The target was a DUF2004 domain-containing protein.

Target sequence: MSDHADEVTRREHAARQAIKNGFDMEDEESGVAMFVAFHLEELAPDYWQARTGTPRPDPSAVLDVLELHGHWGEDDEMEYFDFTLPGGVTDYVISVHFDAKGKVAEISMES

Starting minibinder: QIPRPPRFTLNGAAGEPLGTFRLSRADPDLPRTVDDFIRVARLLEPEPREKALRFLDFFLERIARR

In silico complex, binder last:
Amino acid sequence: MSDHADEVTRREHAARQAIKNGFDMEDEESGVAMFVAFHLEELAPDYWQARTGTPRPDPSAVLDVLELHGHWGEDDEMEYFDFTLPGGVTDYVISVHFDAKGKVAEISMES
Amino acid sequence: QIPRPPRFTLNGAAGEPLGTFRLSRADPDLPRTVDDFIRVARLLEPEPREKALRFLDFFLERIARR
């Protein structure tokens, strides 16, 4: 258990909270909101049934199934944390950018 | 921290970046941004091209509802 691994874990948690907080700001044109709405429309009800227990989950439930796809960039590969849907069903990610102080600076949908 | 509009980097067949775009109603030159997005998307392989254009249509429909 290294200090780097502890910091990666801390940043993953912070990123997930930041995504949820940003979604709760109700900006329907944000990258997070667009990611959620787009995939609810594009992916089959069977996908959502398997992942969320319902074929038509509430939009916020989509955030609960996100998985960490990876982290990369400056600061020992801890600058960006990318989250996506399980199962290889999309090339799009929600990317969380950390500044030099280790704080979340930006959240966007990326291709 | 403020959530940002979607950002797309459209890559060619060799992985080369052909363009980076933000899709936002707040863009004062959105019509030009959309035209440029389409022009660059047409340079992609068929599958990623179709995906990018489908998202663009989705985006345009959503901002038109307001």

All structures here were computed, and every change in binding is a prediction rather than a measurement.

## Design 1: Tyrosine at 58

The first design put tyrosine in place of Phe58, which sat on the binder's second helix against the target's Met34, Ala37, Phe38 and Glu41. Predicted affinity fell, and the starting design remained the best so far. Tyrosine kept those neighbors and added a hydrogen bond to the backbone of target Ala37. That bond may not have repaid the cost of taking a hydroxyl out of water at a mostly nonpolar patch.

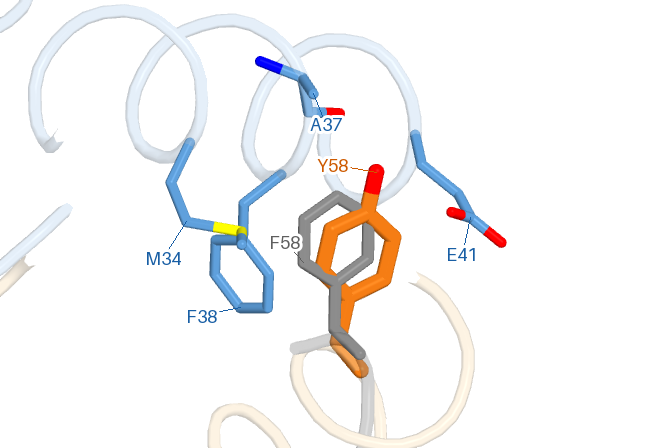
Tyrosine (orange) in place of Phe58 (gray), with target Met34, Ala37, Phe38 and Glu41 in blue. Here and below, any dashes link polar atoms that lie close in one sampled model; the description keeps to bonds found in a majority of the models.

## Design 2: Arginine at 55, alanine at 62

The same helix received arginine in place of Phe55 and alanine in place of Arg62. Phe55 had rested against target Met34, Phe38, Tyr92 and Met109, and Arg62 against Met34. Predicted affinity fell sharply, and the pair was dropped. The binder could not be placed reliably on the target. A charge among such oily side chains is a plausible cause, though the alanine may have contributed.

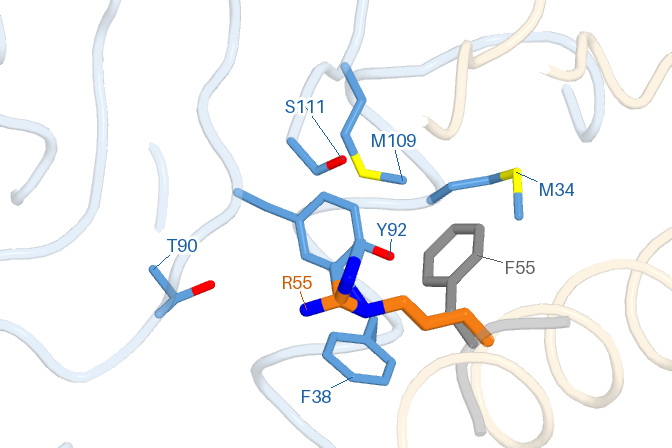
Arginine in place of Phe55, near target Met34, Phe38, Tyr92 and Met109.

## Design 3: Tyrosine at 5, proline at 58

Next came tyrosine in place of Pro5 and proline in place of Phe58. Pro5, in the binder's opening loop, had only grazed target Glu29, Gly31 and Ser108, whereas Phe58 covered the patch around Ala37. The result was a large fall in predicted affinity, with no dependable model of the complex. Proline removes the aromatic ring and tends to disrupt helices, which makes it a suspect, but neither mutation was tested alone.

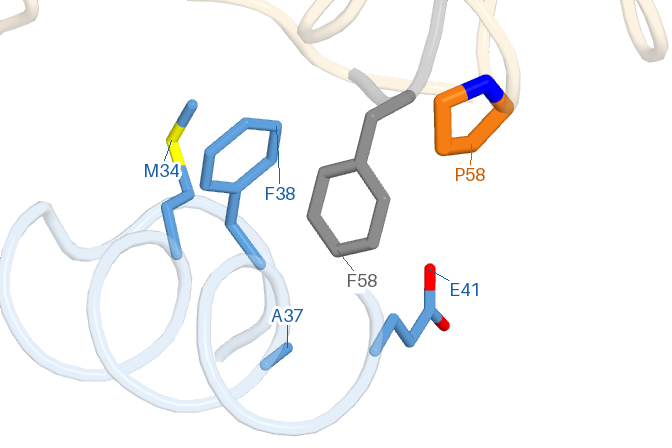
Proline in place of Phe58, beside target Met34, Ala37, Phe38 and Glu41.

## Design 4: Tryptophan at 54, arginine at 58

This design combined tryptophan in place of Arg54 with arginine in place of Phe58. Arg54, a helical turn from Phe58 and its nonpolar patch, had formed a salt bridge with target Glu42. Predicted affinity fell steeply, and the bound arrangement was uncertain. The pair probably mismatched both sites, taking a positive charge away from an acidic partner and putting one where a ring had fitted.

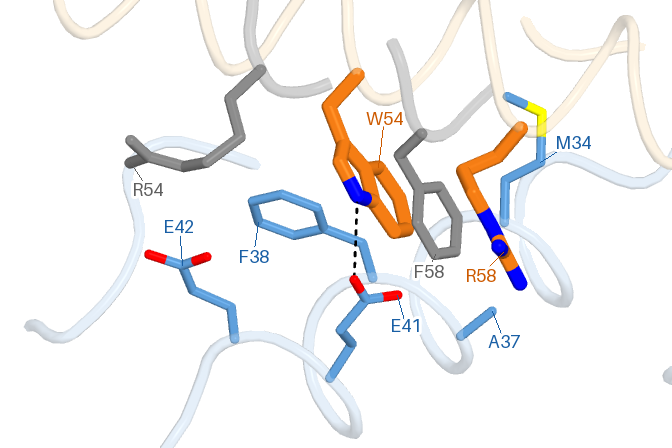
Tryptophan in place of Arg54 and arginine in place of Phe58, with target Met34, Phe38, Glu41 and Glu42.

## Design 5: Lysine at 6, methionine at 54

Here the mutations were lysine in place of Pro6 and methionine in place of Arg54. The loop proline had nestled against target Gly31, Met34 and Met109, while the arginine paired with Glu42. Predicted affinity fell far below that of the starting design. No trustworthy structure emerged, so the explanation is tentative: lysine brought charge to a nonpolar spot, and methionine could not form the salt bridge.

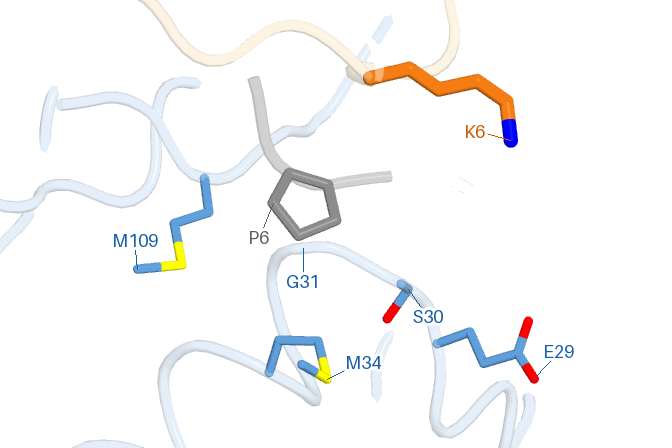
Lysine in place of Pro6, overlaid on the earlier design's pose near target Gly31, Met34 and Met109.

## Design 6: Glycine at 66

At the binder's C-terminus, glycine went in place of Arg66, which had made a salt bridge with target Glu29. Predicted affinity hardly moved, so the starting design stayed. Glycine just brushed target Glu28, and nearby polar contacts rearranged, with binder Ser24 gaining a hydrogen bond to target Glu29. A salt bridge at a chain end may be worth little, or the new contacts may have compensated.

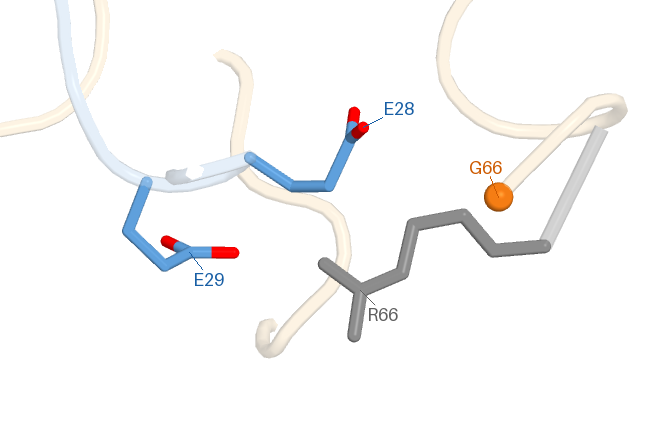
Glycine in place of Arg66, near target Glu28 and Glu29.

## Design 7: Glycine at 4

The opening loop took glycine in place of Arg4, whose backbone had hydrogen-bonded to the backbones of target Gly31 and Ile107 while its side chain lay against Glu106. Predicted affinity rose, making this the best design so far. Glycine preserved the backbone bonds, and binder Pro3 gained contact with target Ser30. Glycine's wider range of backbone angles may have let the loop settle with less strain.

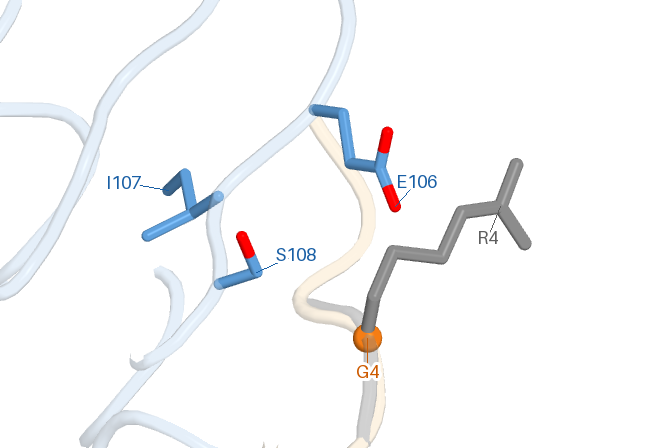
Glycine in place of Arg4, alongside target Glu106, Ile107 and Ser108.

## Design 8: Tryptophan at 62

With Gly4 carried forward, this design put tryptophan in place of Arg62. In that background, the arginine touched target Met34 and engaged Glu28 through a salt bridge and a hydrogen bond to its backbone. Predicted affinity rose, and the mutation was kept. Tryptophan retained the hydrogen bond and spread across target Glu28, Ala33, Met34 and Ala37. Its indole probably suited the site by offering both an NH donor and a broad face to cover the small alanines.

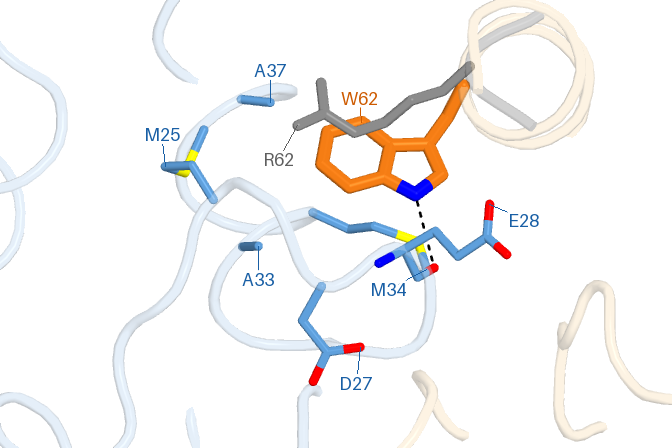
Tryptophan in place of Arg62, with target Glu28, Ala33, Met34 and Ala37.

## Design 9: Tryptophan at 22, proline at 25

Tryptophan in place of Arg22, on the binder's second strand, came with proline in place of Arg25, in the following loop. Arg22 had formed a salt bridge with target Glu106. Arg25 had paired with target Glu28 and hydrogen-bonded through its backbone to Glu29. Predicted affinity rose, and both mutations joined the best design so far.

Pro25 lay against target Glu28, Glu29 and Met34, while Trp22 made no lasting contact with the target. A snugger, stiffer loop could explain the gain, but an indirect effect of the tryptophan cannot be excluded.

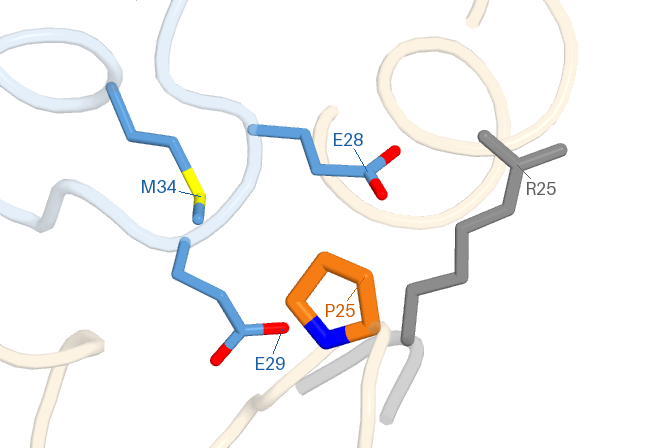
Proline in place of Arg25, beside target Glu28, Glu29 and Met34.

## Design 10: Arginine at 62

This design put arginine in place of Trp62, whose ring had covered target Glu28, Ala33, Met34 and Ala37. Predicted affinity fell sharply, so tryptophan stayed. Of those neighbors, arginine packed only against Met34, and its hydrogen bond went to the backbone of target Met25. The binder's N-terminus also lost contacts. Together with design 8, this suggested that the ring's broad coverage mattered.

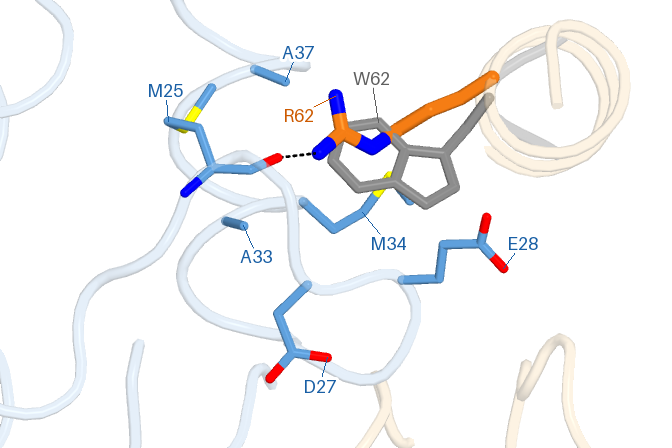
Arginine in place of Trp62, with target Met25, Glu28, Ala33, Met34 and Ala37.

## Design 11: Leucine at 6, valine at 8

Leucine in place of Pro6 was paired with valine in place of Phe8. Pro6 had contacted target Gly31, Met34 and Met109, and Phe8, on the binder's first strand, had leaned on target Tyr92 and Ser111. There was a large fall in predicted affinity, and neither mutation was kept. Leucine reached the methionines but lost Gly31, valine scarcely reached its neighbors, and contacts shifted along the opening loop. Either a reshaped loop or the missing ring could have been responsible.

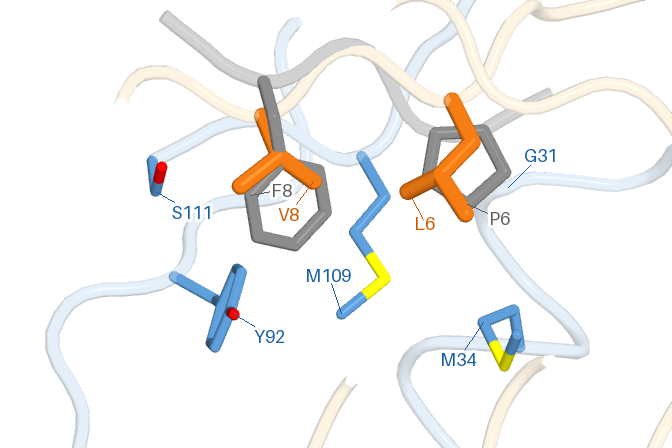
Leucine in place of Pro6 and valine in place of Phe8, with target Gly31, Met34, Tyr92, Met109 and Ser111.

## Design 12: Tyrosine at 4

Tyrosine went in place of Gly4, which had met target Gly31 and Ile107 through backbone hydrogen bonds. Predicted affinity fell, and glycine was retained. Tyrosine kept those bonds and touched target Glu106, but binder Pro3 lost contact with target Val32 and Ile107. Both arginine and tyrosine had now reached Glu106 and trailed glycine, suggesting that the loop's fit counted for more than that contact.

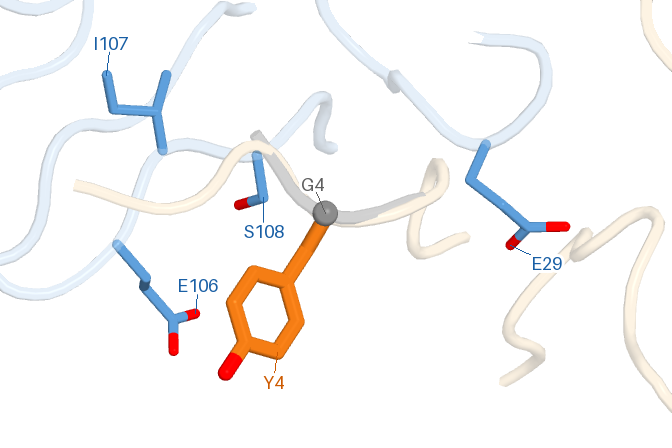
Tyrosine in place of Gly4, near target Glu29, Glu106, Ile107 and Ser108.

## Design 13: Valine at 8

Valine in place of Phe8, the ring against target Tyr92 and Ser111, was now tried alone. Predicted affinity was essentially unchanged, and Phe8 stayed. Valine made only glancing contact with those residues, so the ring appeared dispensable. That pointed to leucine at position 6, alone or in combination, as the likely source of the fall in design 11.

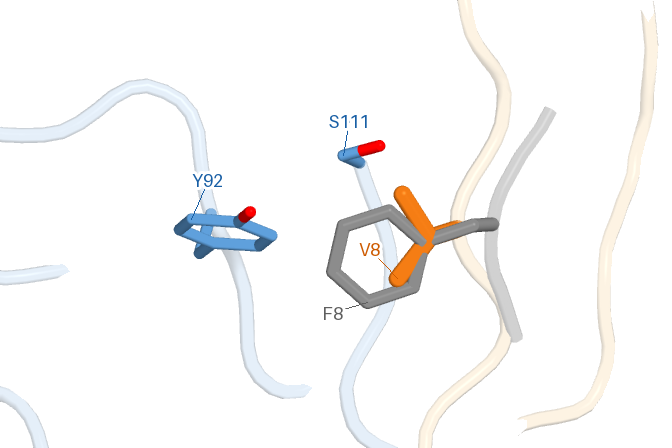
Valine in place of Phe8, beside target Tyr92 and Ser111.

## Design 14: Methionine at 58, lysine at 65

The second helix took methionine in place of Phe58 and lysine in place of Arg65. Phe58 had sat against target Met34, Ala37, Phe38 and Glu41, and Arg65 had made a salt bridge with Glu41. Predicted affinity fell a long way, and the complex could not be modelled with confidence. A flexible methionine may be a poor substitute for a flat ring here, although lysine's share of the loss is unknown.

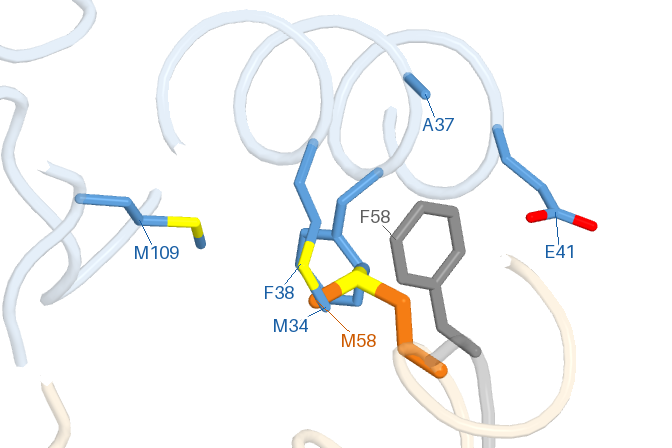
Methionine in place of Phe58, with target Met34, Ala37, Phe38 and Glu41.

## Design 15: Alanine at 7

On the first strand, alanine went in place of Arg7. The arginine's backbone had hydrogen-bonded with target Met109 and Ser111, while its side chain lay along Glu110 in a salt bridge. Predicted affinity fell steeply, so Arg7 remained. The backbone bonds survived, but the Glu110 contacts vanished, and binder Pro3 lost its packing against target Gly22, Val32 and Ile107. The charged side chain probably helped anchor this whole stretch.

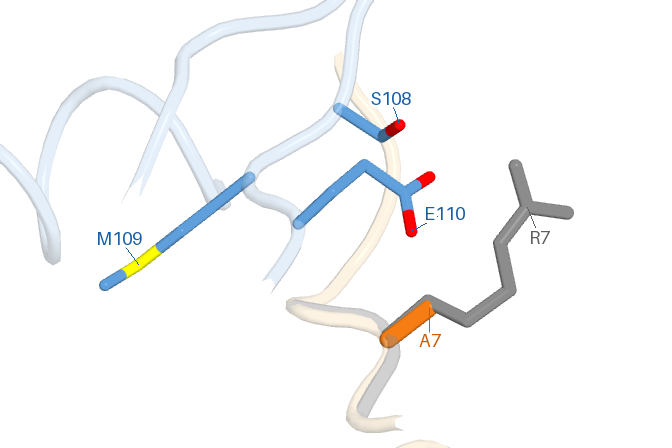
Alanine in place of Arg7, alongside target Ser108, Met109 and Glu110.

## Design 16: Arginine at 3, phenylalanine at 62

This design had arginine in place of Pro3 and phenylalanine in place of Trp62. Pro3 had touched target Gly22, Val32 and Ile107, and Trp62 had spanned Glu28, Ala33, Met34 and Ala37. A large fall in predicted affinity ruled the pair out. Arg3 formed salt bridges with target Asp27 and Glu29 but gave up the proline's contacts. Phe62, smaller than tryptophan and lacking its ring NH, kept only Met34 and Ala37. Either loss might have outweighed the new charge pairs.

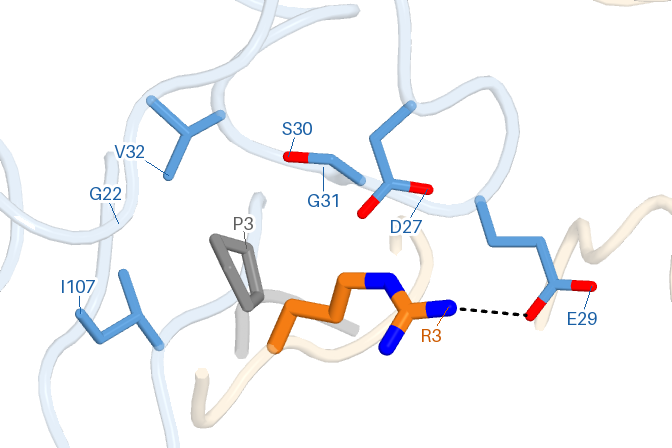
Arginine in place of Pro3, with target Gly22, Asp27, Glu29, Val32 and Ile107.

## Design 17: Arginine at 1, asparagine at 3

The N-terminus received arginine in place of Gln1 and asparagine in place of Pro3. Gln1 had rested on target Val104 and Ile107, and Pro3 on Gly22, Val32 and Ile107. Predicted affinity rose, and this became the best design so far.

Arg1 made a salt bridge with target Asp27, and Asn3 hydrogen-bonded to the backbone of target Gly22. Between them, binder Ile2 settled against target Glu106 and Ile107 and paired backbones with Ile107. The gain may have come from this rearrangement as a whole.

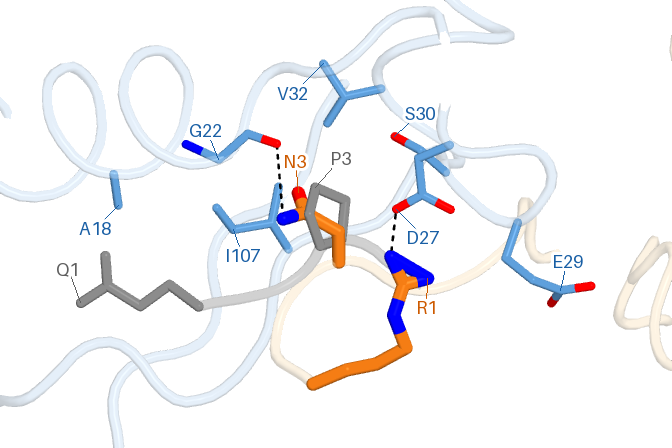
Arginine in place of Gln1 and asparagine in place of Pro3, with target Gly22, Asp27, Val32 and Ile107.

## Design 18: Isoleucine at 1

Next came isoleucine in place of Arg1, the salt-bridge partner of target Asp27. Predicted affinity held about level, and Arg1 was kept. Isoleucine lay against target Val104 and Ile107, while binder Ile2 gained a backbone hydrogen bond with target Ala105 and lost its packing on Ile107. The terminus seemed to have traded one set of contacts for another of similar value.

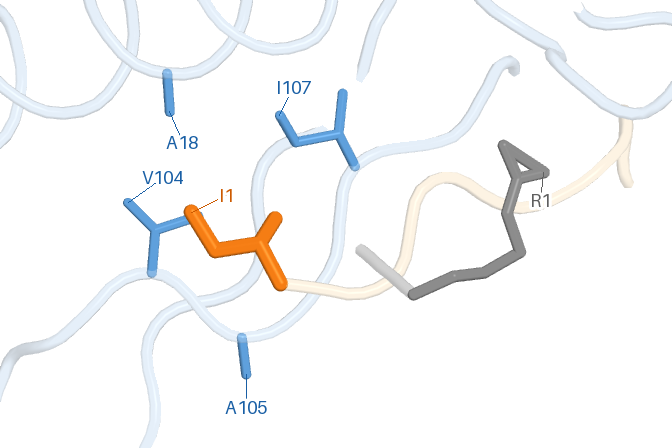
Isoleucine in place of Arg1, with the earlier binder overlaid on the new pose near target Val104, Ala105 and Ile107.

## Design 19: Proline at 1, arginine at 2

Proline in place of Arg1 accompanied arginine in place of Ile2. Arg1 had paired with target Asp27, and Ile2 had contacted Glu106 and Ile107. Predicted affinity showed no clear change, and neither mutation was adopted. Pro1 touched target Val104 and Ala105, and Arg2 made backbone hydrogen bonds with Ala105 and Ile107. Because such bonds need no particular side chain, they may explain the tolerance.

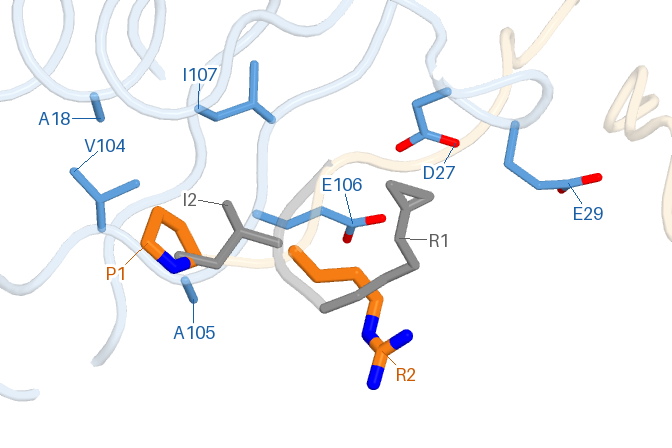
Proline in place of Arg1 and arginine in place of Ile2, with target Asp27, Val104, Ala105, Glu106 and Ile107.

## The best design overall

Design 17 finished on top, with a confidently modelled interface and a predicted affinity far above that of the start. It carried the mutations to Arg1, Asn3, Gly4, Trp22, Pro25 and Trp62.

Final sequence: RINGPPRFTLNGAAGEPLGTFWLSPADPDLPRTVDDFIRVARLLEPEPREKALRFLDFFLEWIARR

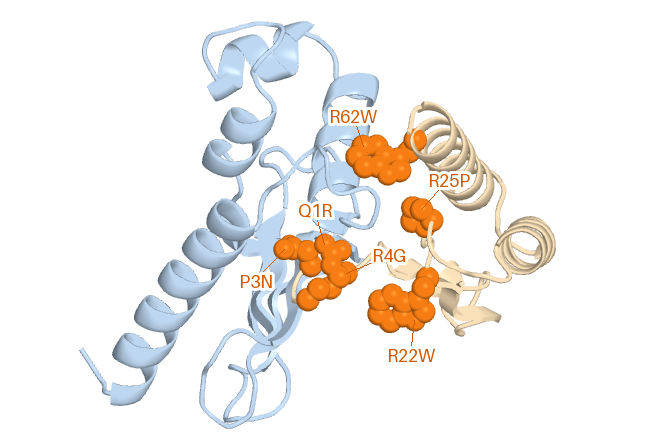
The final complex, with the target in pale blue, the binder in pale orange and side chains that differ from the start as orange spheres.

## What this target wants

The predictions favored aromatic side chains along the binder's second helix, facing the nonpolar surface around target Met34, Ala37 and Phe38. Tryptophan at 62, which both packed and donated a hydrogen bond, had the clearest support. Phenylalanine at 58 beat even tyrosine. Phe55 and the salt-bridging Arg54 also looked useful, though they were changed only alongside other mutations.

The other main anchor was the binder's opening loop and first strand, hydrogen-bonded along target Ile107 to Ser111. There the predictions favored glycine at 4, arginine at 7 opposite target Glu110, and probably proline at 6. Asn3 and Pro25 made plausible contacts, but each arrived as half of a pair. Binder positions 1, 2, 8 and 66 tolerated the substitutions tried.

The predictions argued against bulk at position 4, against removing the side chain of Arg7 and, less directly, against charge at 6, 55 or 58 or proline at 58. An added hydrogen bond or salt bridge did not guarantee higher predicted affinity, and the favored designs kept both the aromatic packing and the backbone pairing.